# A minibinder on the surface of a Tenacibaculum SMI1/KNR4 protein

The surface this binder covers is built mostly from loops, with nonpolar side chains set among charged and polar ones. It belongs to an SMI1/KNR4 family (SUKH-1) protein from Tenacibaculum, and the sequence may represent just one domain.

Target: MENINNFWKHPDQYNAELSNELITKFEKKFAYKLPKRYQELLQMSNGGIPIRDNVKTNTHTSWAKDHVAILDIKGIETKENGDINLDASNYWSKQVLGHEATKLLLICDCPSLGSDVVMLDYRDCNSANDEPCIVHMDSQYNAPIKIADNFDDFLNRLYHDYEEE

Starting binder, 81 residues: MFSKEEEIELLKRLFIAVGLEDIIPDLDFDEVLDGPADDKNENIIKIEKSLEDIPDYKNKYARALKIVLRQIRRRARERKQ

Co-folded model of the target and the binder:
Amino acid sequence: MENINNFWKHPDQYNAELSNELITKFEKKFAYKLPKRYQELLQMSNGGIPIRDNVKTNTHTSWAKDHVAILDIKGIETKENGDINLDASNYWSKQVLGHEATKLLLICDCPSLGSDVVMLDYRDCNSANDEPCIVHMDSQYNAPIKIADNFDDFLNRLYHDYEEE
Amino acid sequence: MFSKEEEIELLKRLFIAVGLEDIIPDLDFDEVLDGPADDKNENIIKIEKSLEDIPDYKNKYARALKIVLRQIRRRARERKQ
């Protein structure tokens, strides 16, 4: 399993503390629980920039033949990083699915700056405790594409593109 | 994959967002996208020099721009192979 101590790019710039009360308040509003590993990452730093910022895909994307890139993982009520925003999540659902869906949660921006995002997808969950899969949503396509079976799988799929910079 | 025109437009939006719009007229975007990956790409060298003073941890647009450039350089290396 991945060491979460080496997850965030700027550990000396960690965001404000995240209380269990804020998590519970958000989950009550959203009506689903955040994945446990997502909560653990947010309690370490309430959103930020992951060191590993690419995910392999089995299909072409608007970004690349075989992967997508992310800019961040969103936090809750931070003031300094992008936060989870249910209105933005619903907007993206309407853009791609053609209707508002309250079972999708935007968790990552992408370098396209608004052409694609990464979301938690609770649509196939039968209870509030079921874990969502992870999907890539792209305004240039009409359907979300699953990129991971759950949040642990998403974290395991993250990699850094090592090239001479 | 983004079309060439879409990628140029994204680059221009990113330059504007990071406050580097003044370099846009000096760039040959065909060379940015289709040129070599190495030190011979004057346009990429100019962009990277302009970014040296913009820390990416405080500016997601600078981070996005660096990721886009990394992808462009990756494609250039793959064309050579």

The binder's helix 5 lies across target Trp63, Leu71 and Pro111, with its arginines reaching the acidic target residues Asp53, Asp161 and Glu163. Helix 1 meets target Ser112 and Leu113, while the binder's N-terminus runs alongside target Thr61 and Ser62.

All structures and effects described here come from computation, not from experiment. Each variant is made from the current lead, the best design up to that point, and compared with it.

## 1. Phe2Tyr and Leu10Tyr

Binder Phe2 rests against target Ser62 and Trp63, with a backbone hydrogen bond to the serine, and binder Leu10 contacts target Ser112. When both tyrosines are introduced into the starting design, predicted binding declines.

Tyr10 hydrogen-bonds to the backbone of target Pro111 and Ser112, but Tyr2 only grazes target Ser115, and binder Met1 loses its backbone bond to target Thr61. The loosened N-terminus probably outweighs the gain, though neither substitution can be blamed alone.

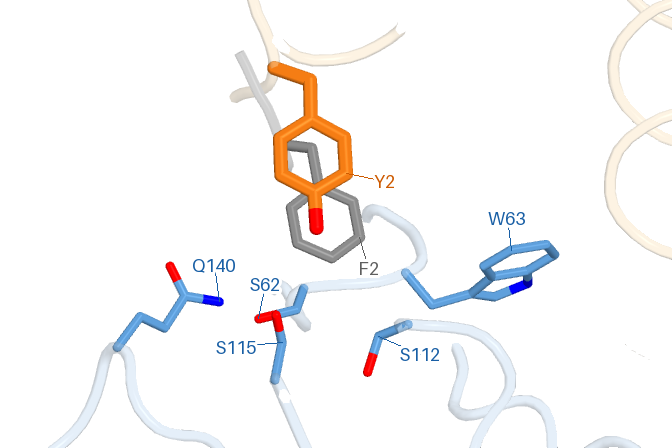
Phe2Tyr near target Ser62, Trp63 and Ser115, with the old side chain gray, the new one orange and target residues blue. Only one of the repeated predictions is pictured each time, with dashes for its possible hydrogen bonds; a bond that most other predictions lack is treated as absent in the text.

## 2. Arg63Phe

Binder Arg63, in helix 5, lies on target Ile49 and Leu71 and forms a salt bridge with target Asp53, close to the like charge of target Lys9. The Arg63Phe variant has lower predicted affinity than the current lead.

The ring keeps the nonpolar contacts but gives up the salt bridge. Arginine likely suits this mixed site because it offers both an aliphatic stem and a charged tip.

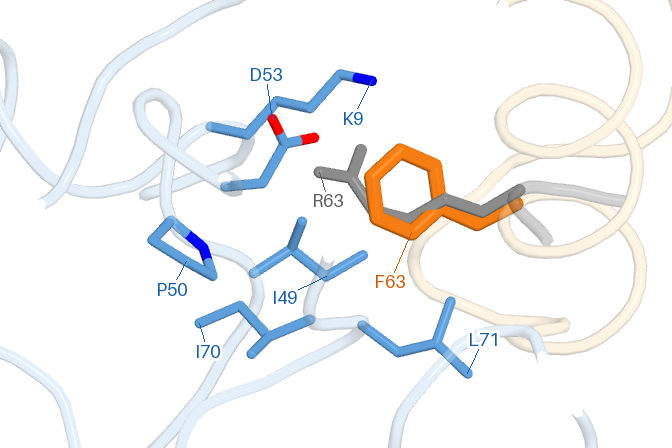
Arg63Phe among target Lys9, Ile49, Asp53 and Leu71.

## 3. Leu10Lys

Binder Leu10 sits in helix 1, against target Ser112. Predicted binding after Leu10Lys is far worse than that of the current lead.

The model no longer places the binder reliably, so there are no new contacts to read. Presumably a charge is costly to bury against this uncharged stretch of target loop.

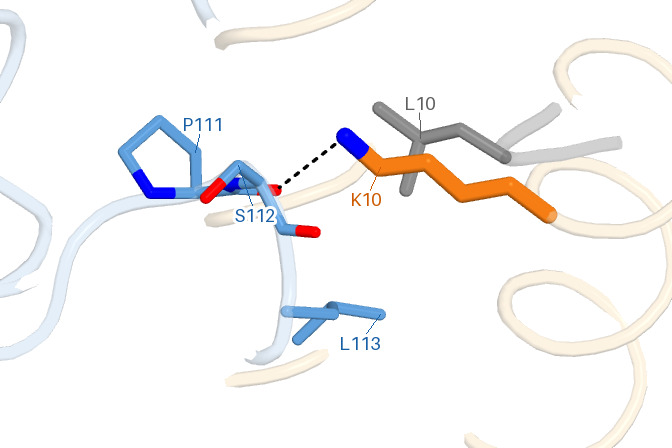
Leu10Lys beside target Pro111, Ser112 and Leu113.

## 4. Gln71Pro and Arg77Lys

In helix 5, binder Gln71 leans on target Trp63, and binder Arg77 lies along target Glu163 and pairs with its charge. With proline and lysine in their places, modelled binding weakens.

Neither new residue holds a steady target contact. Proline lacks the amide hydrogen a helix needs, and lysine has fewer ways to hydrogen-bond than arginine, so either could be responsible.

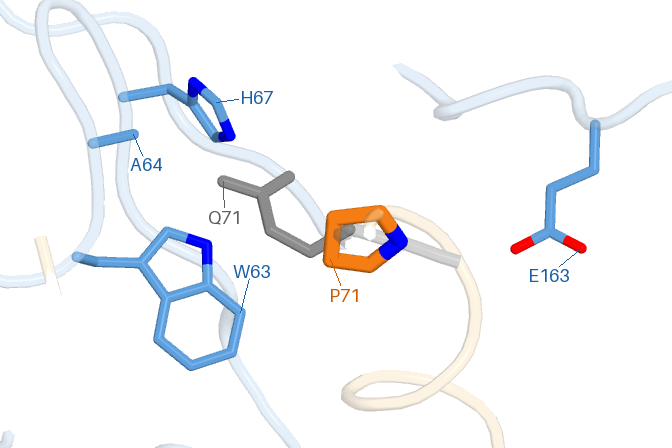
Gln71Pro with target Trp63, Ala64, His67 and Glu163.

## 5. Arg70Trp and Arg74Phe

Binder Arg70 forms a salt bridge with target Asp53 and touches target Glu163. A helical turn later, binder Arg74 pairs with target Asp161. The doubly aromatic variant has far lower predicted affinity than the current lead.

No trustworthy bound arrangement emerges. Bulky neutral rings probably make poor partners for this acidic patch, although their separate effects are unknown.

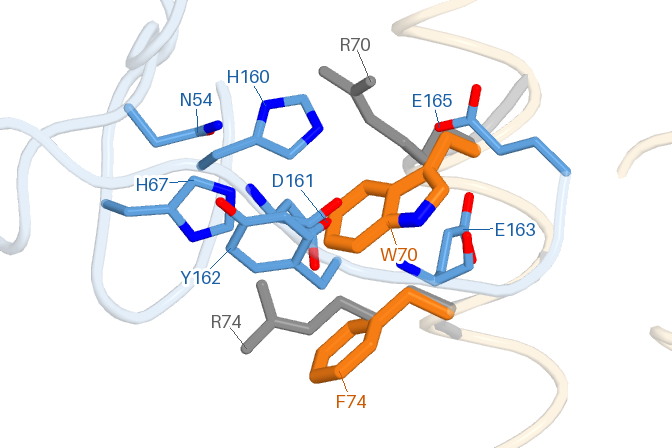
Arg70Trp and Arg74Phe, laid onto the earlier design's pose, near target His67, Asp161 and Glu163.

## 6. Tyr61Met and Arg77Asn

Binder Tyr61 rests on target Leu113, while binder Arg77, further along helix 5, pairs with target Glu163. Computed binding after these substitutions is much poorer than that of the current lead.

The binder's position is again uncertain. Removing a positive charge that faces the acidic patch is a plausible cause, but methionine's share cannot be separated out.

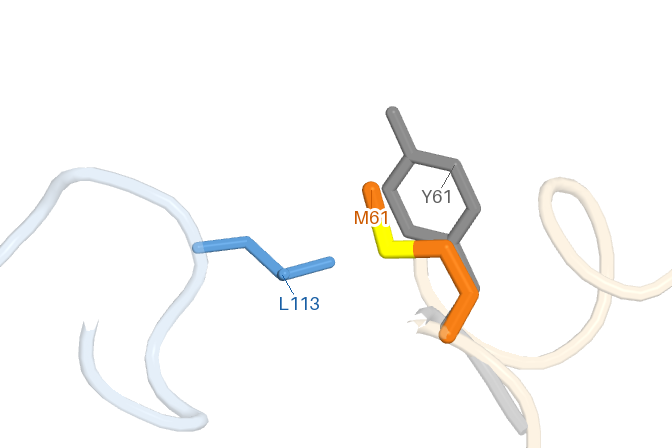
Tyr61Met, laid onto the earlier design's pose, beside target Leu113.

## 7. Tyr61Asn

Here binder Tyr61, whose ring contacts target Leu113, is changed alone. When Tyr61Asn is introduced, predicted binding improves, and this variant becomes the current lead.

Asn61 hardly reaches target Leu113, and binder Arg63 slips off target Leu71. The gains lie further along the helix, where binder Arg74 hydrogen-bonds to target Tyr159 and binder Arg77 adds salt bridges to target Asp161 and Glu164. A small polar residue may let helix 5 settle toward the acidic patch, but the local contacts do not explain the improvement.

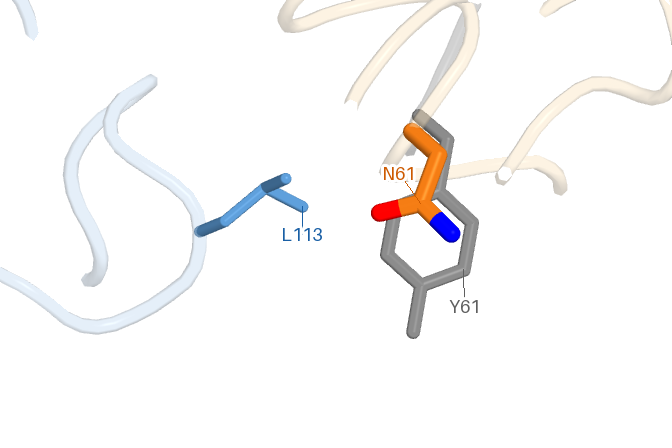
Tyr61Asn beside target Leu113.

## 8. Val68Ile and Gln71Glu

Binder Val68 and Gln71 both touch target Trp63, and in the current lead Gln71 also hydrogen-bonds to target His67. The variant with isoleucine and glutamate has similar predicted affinity, so it is not carried forward.

Ile68 additionally reaches target Pro111, and Glu71 preserves the glutamine's contacts. However, binder Arg74 lets go of target Tyr159, and binder Arg77 of target Glu164. These losses may cancel the extra packing.

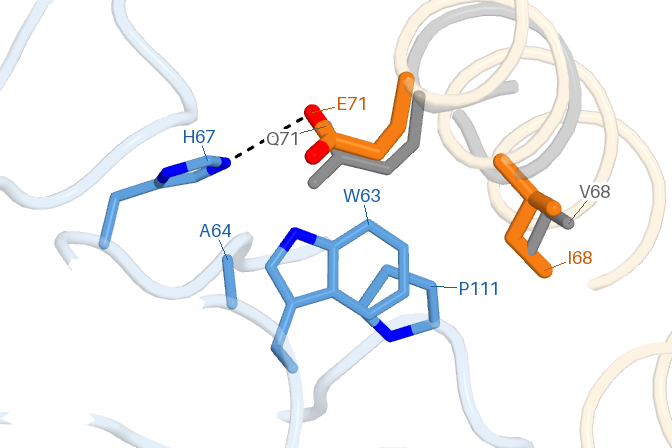
Val68Ile and Gln71Glu with target Trp63, His67 and Pro111.

## 9. Met1Ile and Arg74Gln

Binder Met1 makes backbone hydrogen bonds with target Thr61 and Ser62 and touches target Ala64. Binder Arg74 engages target Tyr159 and Asp161. Predicted binding after Met1Ile and Arg74Gln falls far below that of the current lead.

Ile1 reproduces the methionine's contacts, whereas Gln74 only brushes target Asp161, and binder Arg77 detaches from target Glu163 and Glu164. This points to the lost arginine, though the substitutions are not tested separately.

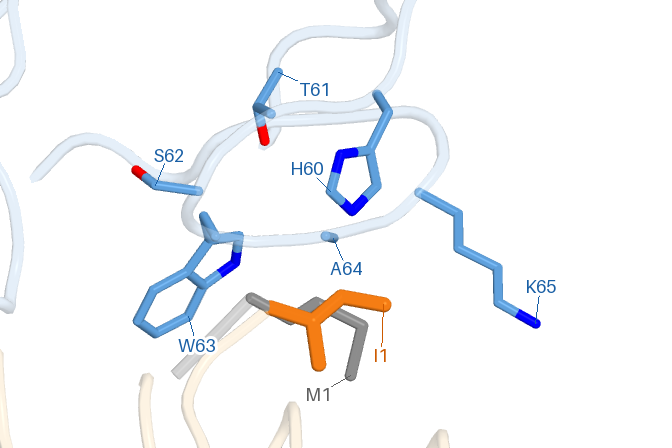
Met1Ile alongside target Thr61, Ser62 and Ala64.

## 10. Arg13Tyr

Binder Arg13, in helix 1, lies against target Leu113. When Arg13Tyr is introduced, predicted binding holds steady, and the lead is unchanged.

Tyr13 makes only glancing contact with that leucine, which binder Ala64 now touches. Either the arginine contributes little or the new contact compensates.

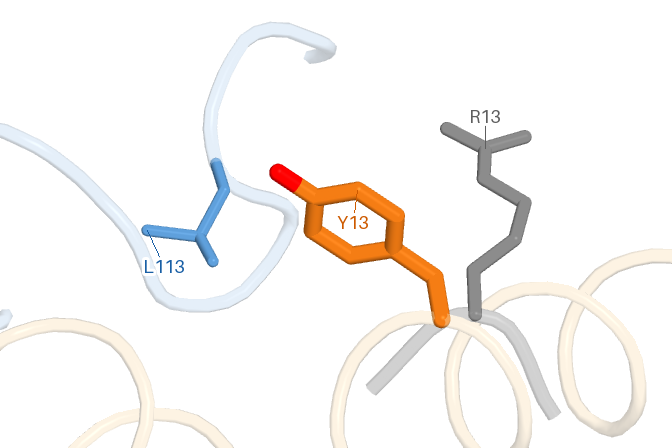
Arg13Tyr beside target Leu113.

## 11. Phe2Arg and Ile67Leu

In the current lead, binder Phe2 touches target Trp63, and binder Ile67 sits between that tryptophan and target Pro111. The variant carrying Phe2Arg and Ile67Leu has higher predicted affinity and takes over as lead.

Arg2 forms a salt bridge with target Asp116 and a backbone hydrogen bond with target Ser62. Leu67 keeps only the contact with target Pro111, while binder Arg63 re-engages target Asp53 and Leu71, despite nearing target Lys9. The added charge pairing and leucine's greater helix preference may both help, and the credit belongs to the pair.

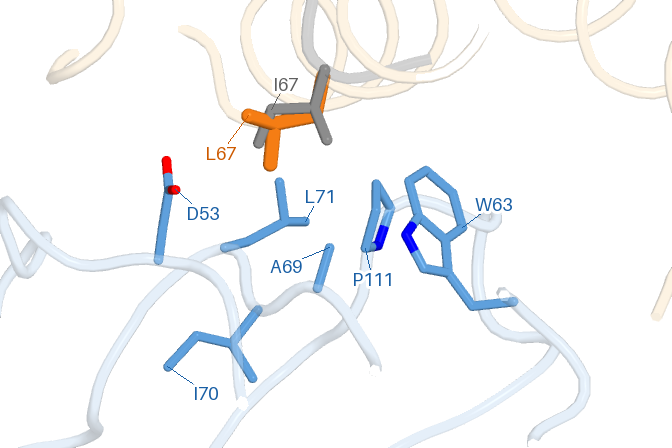
Ile67Leu among target Trp63, Leu71 and Pro111.

## 12. Arg2Tyr

Binder Arg2 pairs with target Asp116 and bonds through its backbone to target Ser62. Modelled binding after Arg2Tyr is worse than that of the current lead.

Tyr2 retains the backbone bond and contacts target Trp63, but the salt bridge is gone, and binder Leu10 and Arg13 come off target Leu113. The charge pair seems to be worth more here than tyrosine's packing.

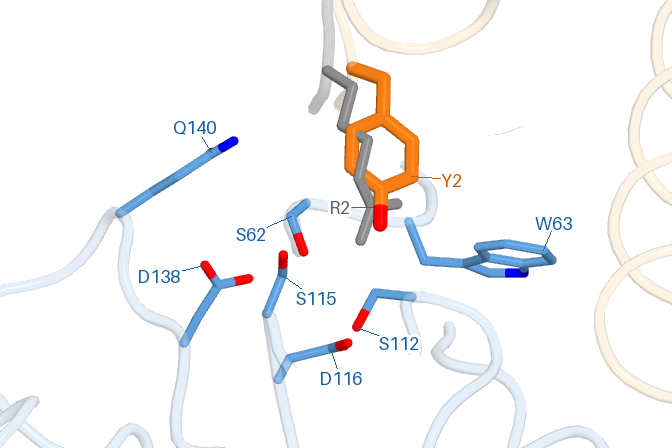
Arg2Tyr near target Ser62, Trp63 and Asp116.

## 13. Tyr57Arg and Gln71Thr

Binder Tyr57, in the loop before helix 5, rests on target His10 and Gln13. Binder Gln71 contacts target Trp63 and His67. When arginine and threonine replace them, predicted binding drops sharply.

Arg57 hydrogen-bonds to target Asn15 and the backbone of target Gln13, but Thr71 scarcely reaches the target, and binder Arg2 loses its backbone bond to target Ser62. Threonine may be too short to span the gap, although the arginine could also be shifting the binder.

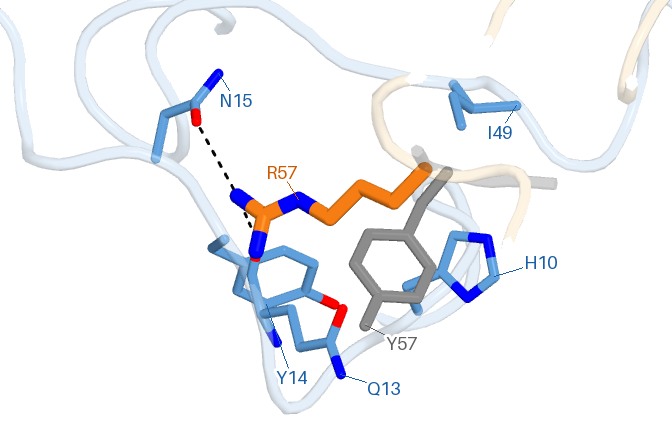
Tyr57Arg near target His10, Gln13 and Asn15.

## 14. Tyr57Asp

This time binder Tyr57, lying on target His10 and Gln13, is replaced alone. The Tyr57Asp variant has about the same predicted affinity as the current lead, which stays in place.

Asp57 still touches target His10 and hydrogen-bonds to target Gln13. Binder Lys58 gains a salt bridge to target Glu80, while binder Asp56 loses its own to target Lys9. This polar edge apparently does not require a ring.

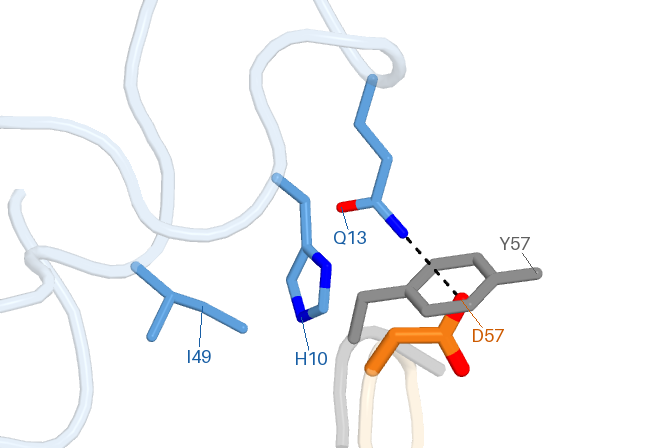
Tyr57Asp with target His10, Gln13 and Ile49.

## 15. Arg70Ile

Binder Arg70 forms a salt bridge with target Asp53. Computed binding after Arg70Ile is far weaker than that of the current lead.

Ile70 touches target Glu164 but cannot complement an acid. Binder Gln71 and Arg74 also lose their hydrogen bonds to target His67. This single substitution suggests that the arginine helps hold the surrounding polar network in register.

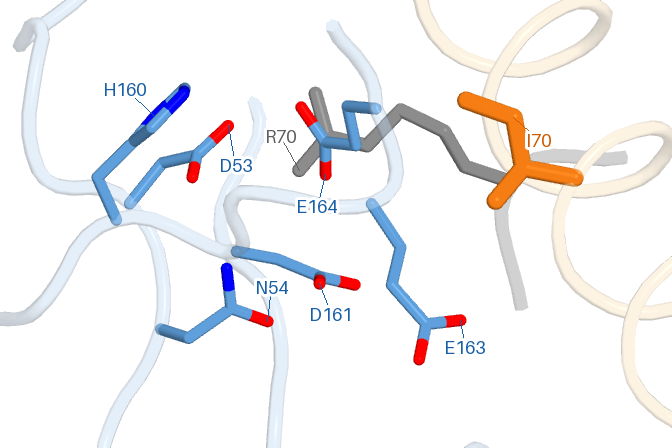
Arg70Ile among target Asp53, Asp161, Glu163 and Glu164.

## 16. Glu6His and Leu67Lys

Binder Glu6 now only skims target Gln140, and binder Leu67 sits on target Pro111. When histidine and lysine are introduced, predicted binding declines steeply.

His6 makes little contact. Lys67 looks well connected, pairing with target Asp53 and Glu164 and lying against target Trp63, Ala69 and Pro111, so its contacts do not account for the result. The cost of desolvating a charge in this nonpolar site may be responsible, though histidine cannot be excluded.

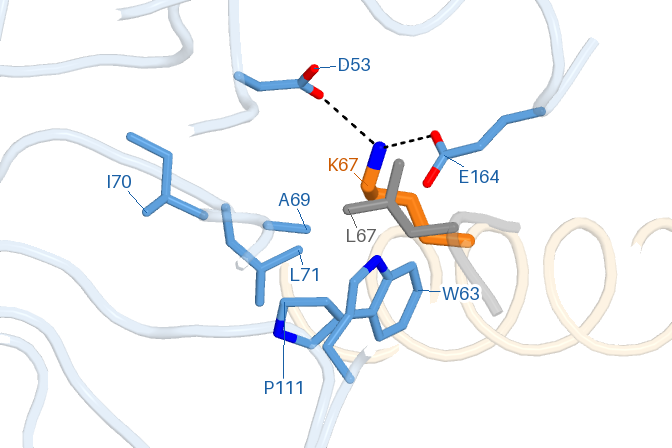
Leu67Lys among target Asp53, Trp63, Pro111 and Glu164.

## 17. Asp39Glu

Binder Asp39 lies in a loop and has no stable contact with the target. The Asp39Glu variant is similar to the current lead in predicted affinity and is not kept.

Glu39 also stays clear of the target, which fits a conservative change away from the interface.

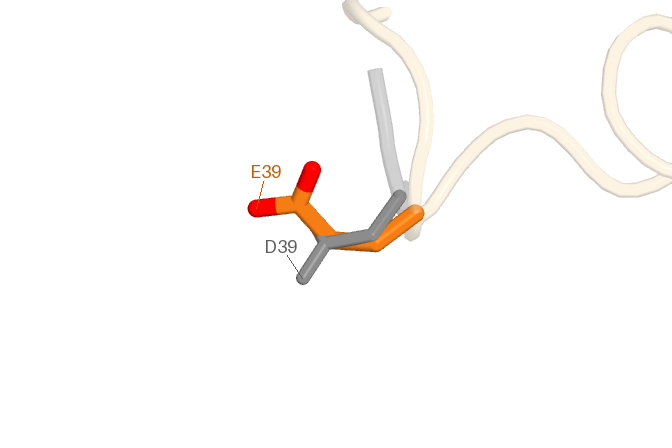
Asp39Glu, with no target residue close enough to be drawn.

## What the target asks of a binder

The best design is variant 11, which carries Phe2Arg, Tyr61Asn and Ile67Leu. Its interface is modelled confidently, and its predicted binding is far better than that of the starting design.

Final binder: MRSKEEEIELLKRLFIAVGLEDIIPDLDFDEVLDGPADDKNENIIKIEKSLEDIPDYKNKNARALKLVLRQIRRRARERKQ

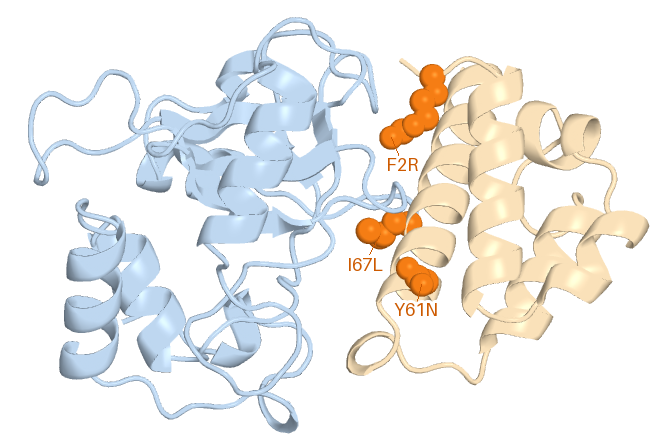
The final complex, with the target pale blue, the binder pale orange and the side chains that differ from the start as orange spheres.

The predictions favor a nonpolar center flanked by arginines. In the center, binder Leu10, Leu14, Ala64, Leu67 and Val68 cover target Trp63, Leu71, Pro111 and Leu113. Aliphatic side chains suit this region, and asparagine does better than tyrosine at binder position 61.

Around the center, binder Arg63 and Arg70 pair with target Asp53, and each is preferred over the nonpolar residue tried alone in its place. Evidence from paired substitutions also supports binder Arg74 and Arg77, facing target His67, Tyr159, Asp161 and Glu163, and a side chain at position 71 with the reach of glutamine or glutamate. At the N-terminus, the models favor backbone bonds to target Thr61 and Ser62, with binder Arg2 reaching target Asp116. Binder positions 13, 39 and 57 allow some variation.

The predictions argue against neutralizing the helix 5 arginines or placing lysine at binder position 10. With less certainty, they also disfavor lysine at 67 and proline or threonine at 71.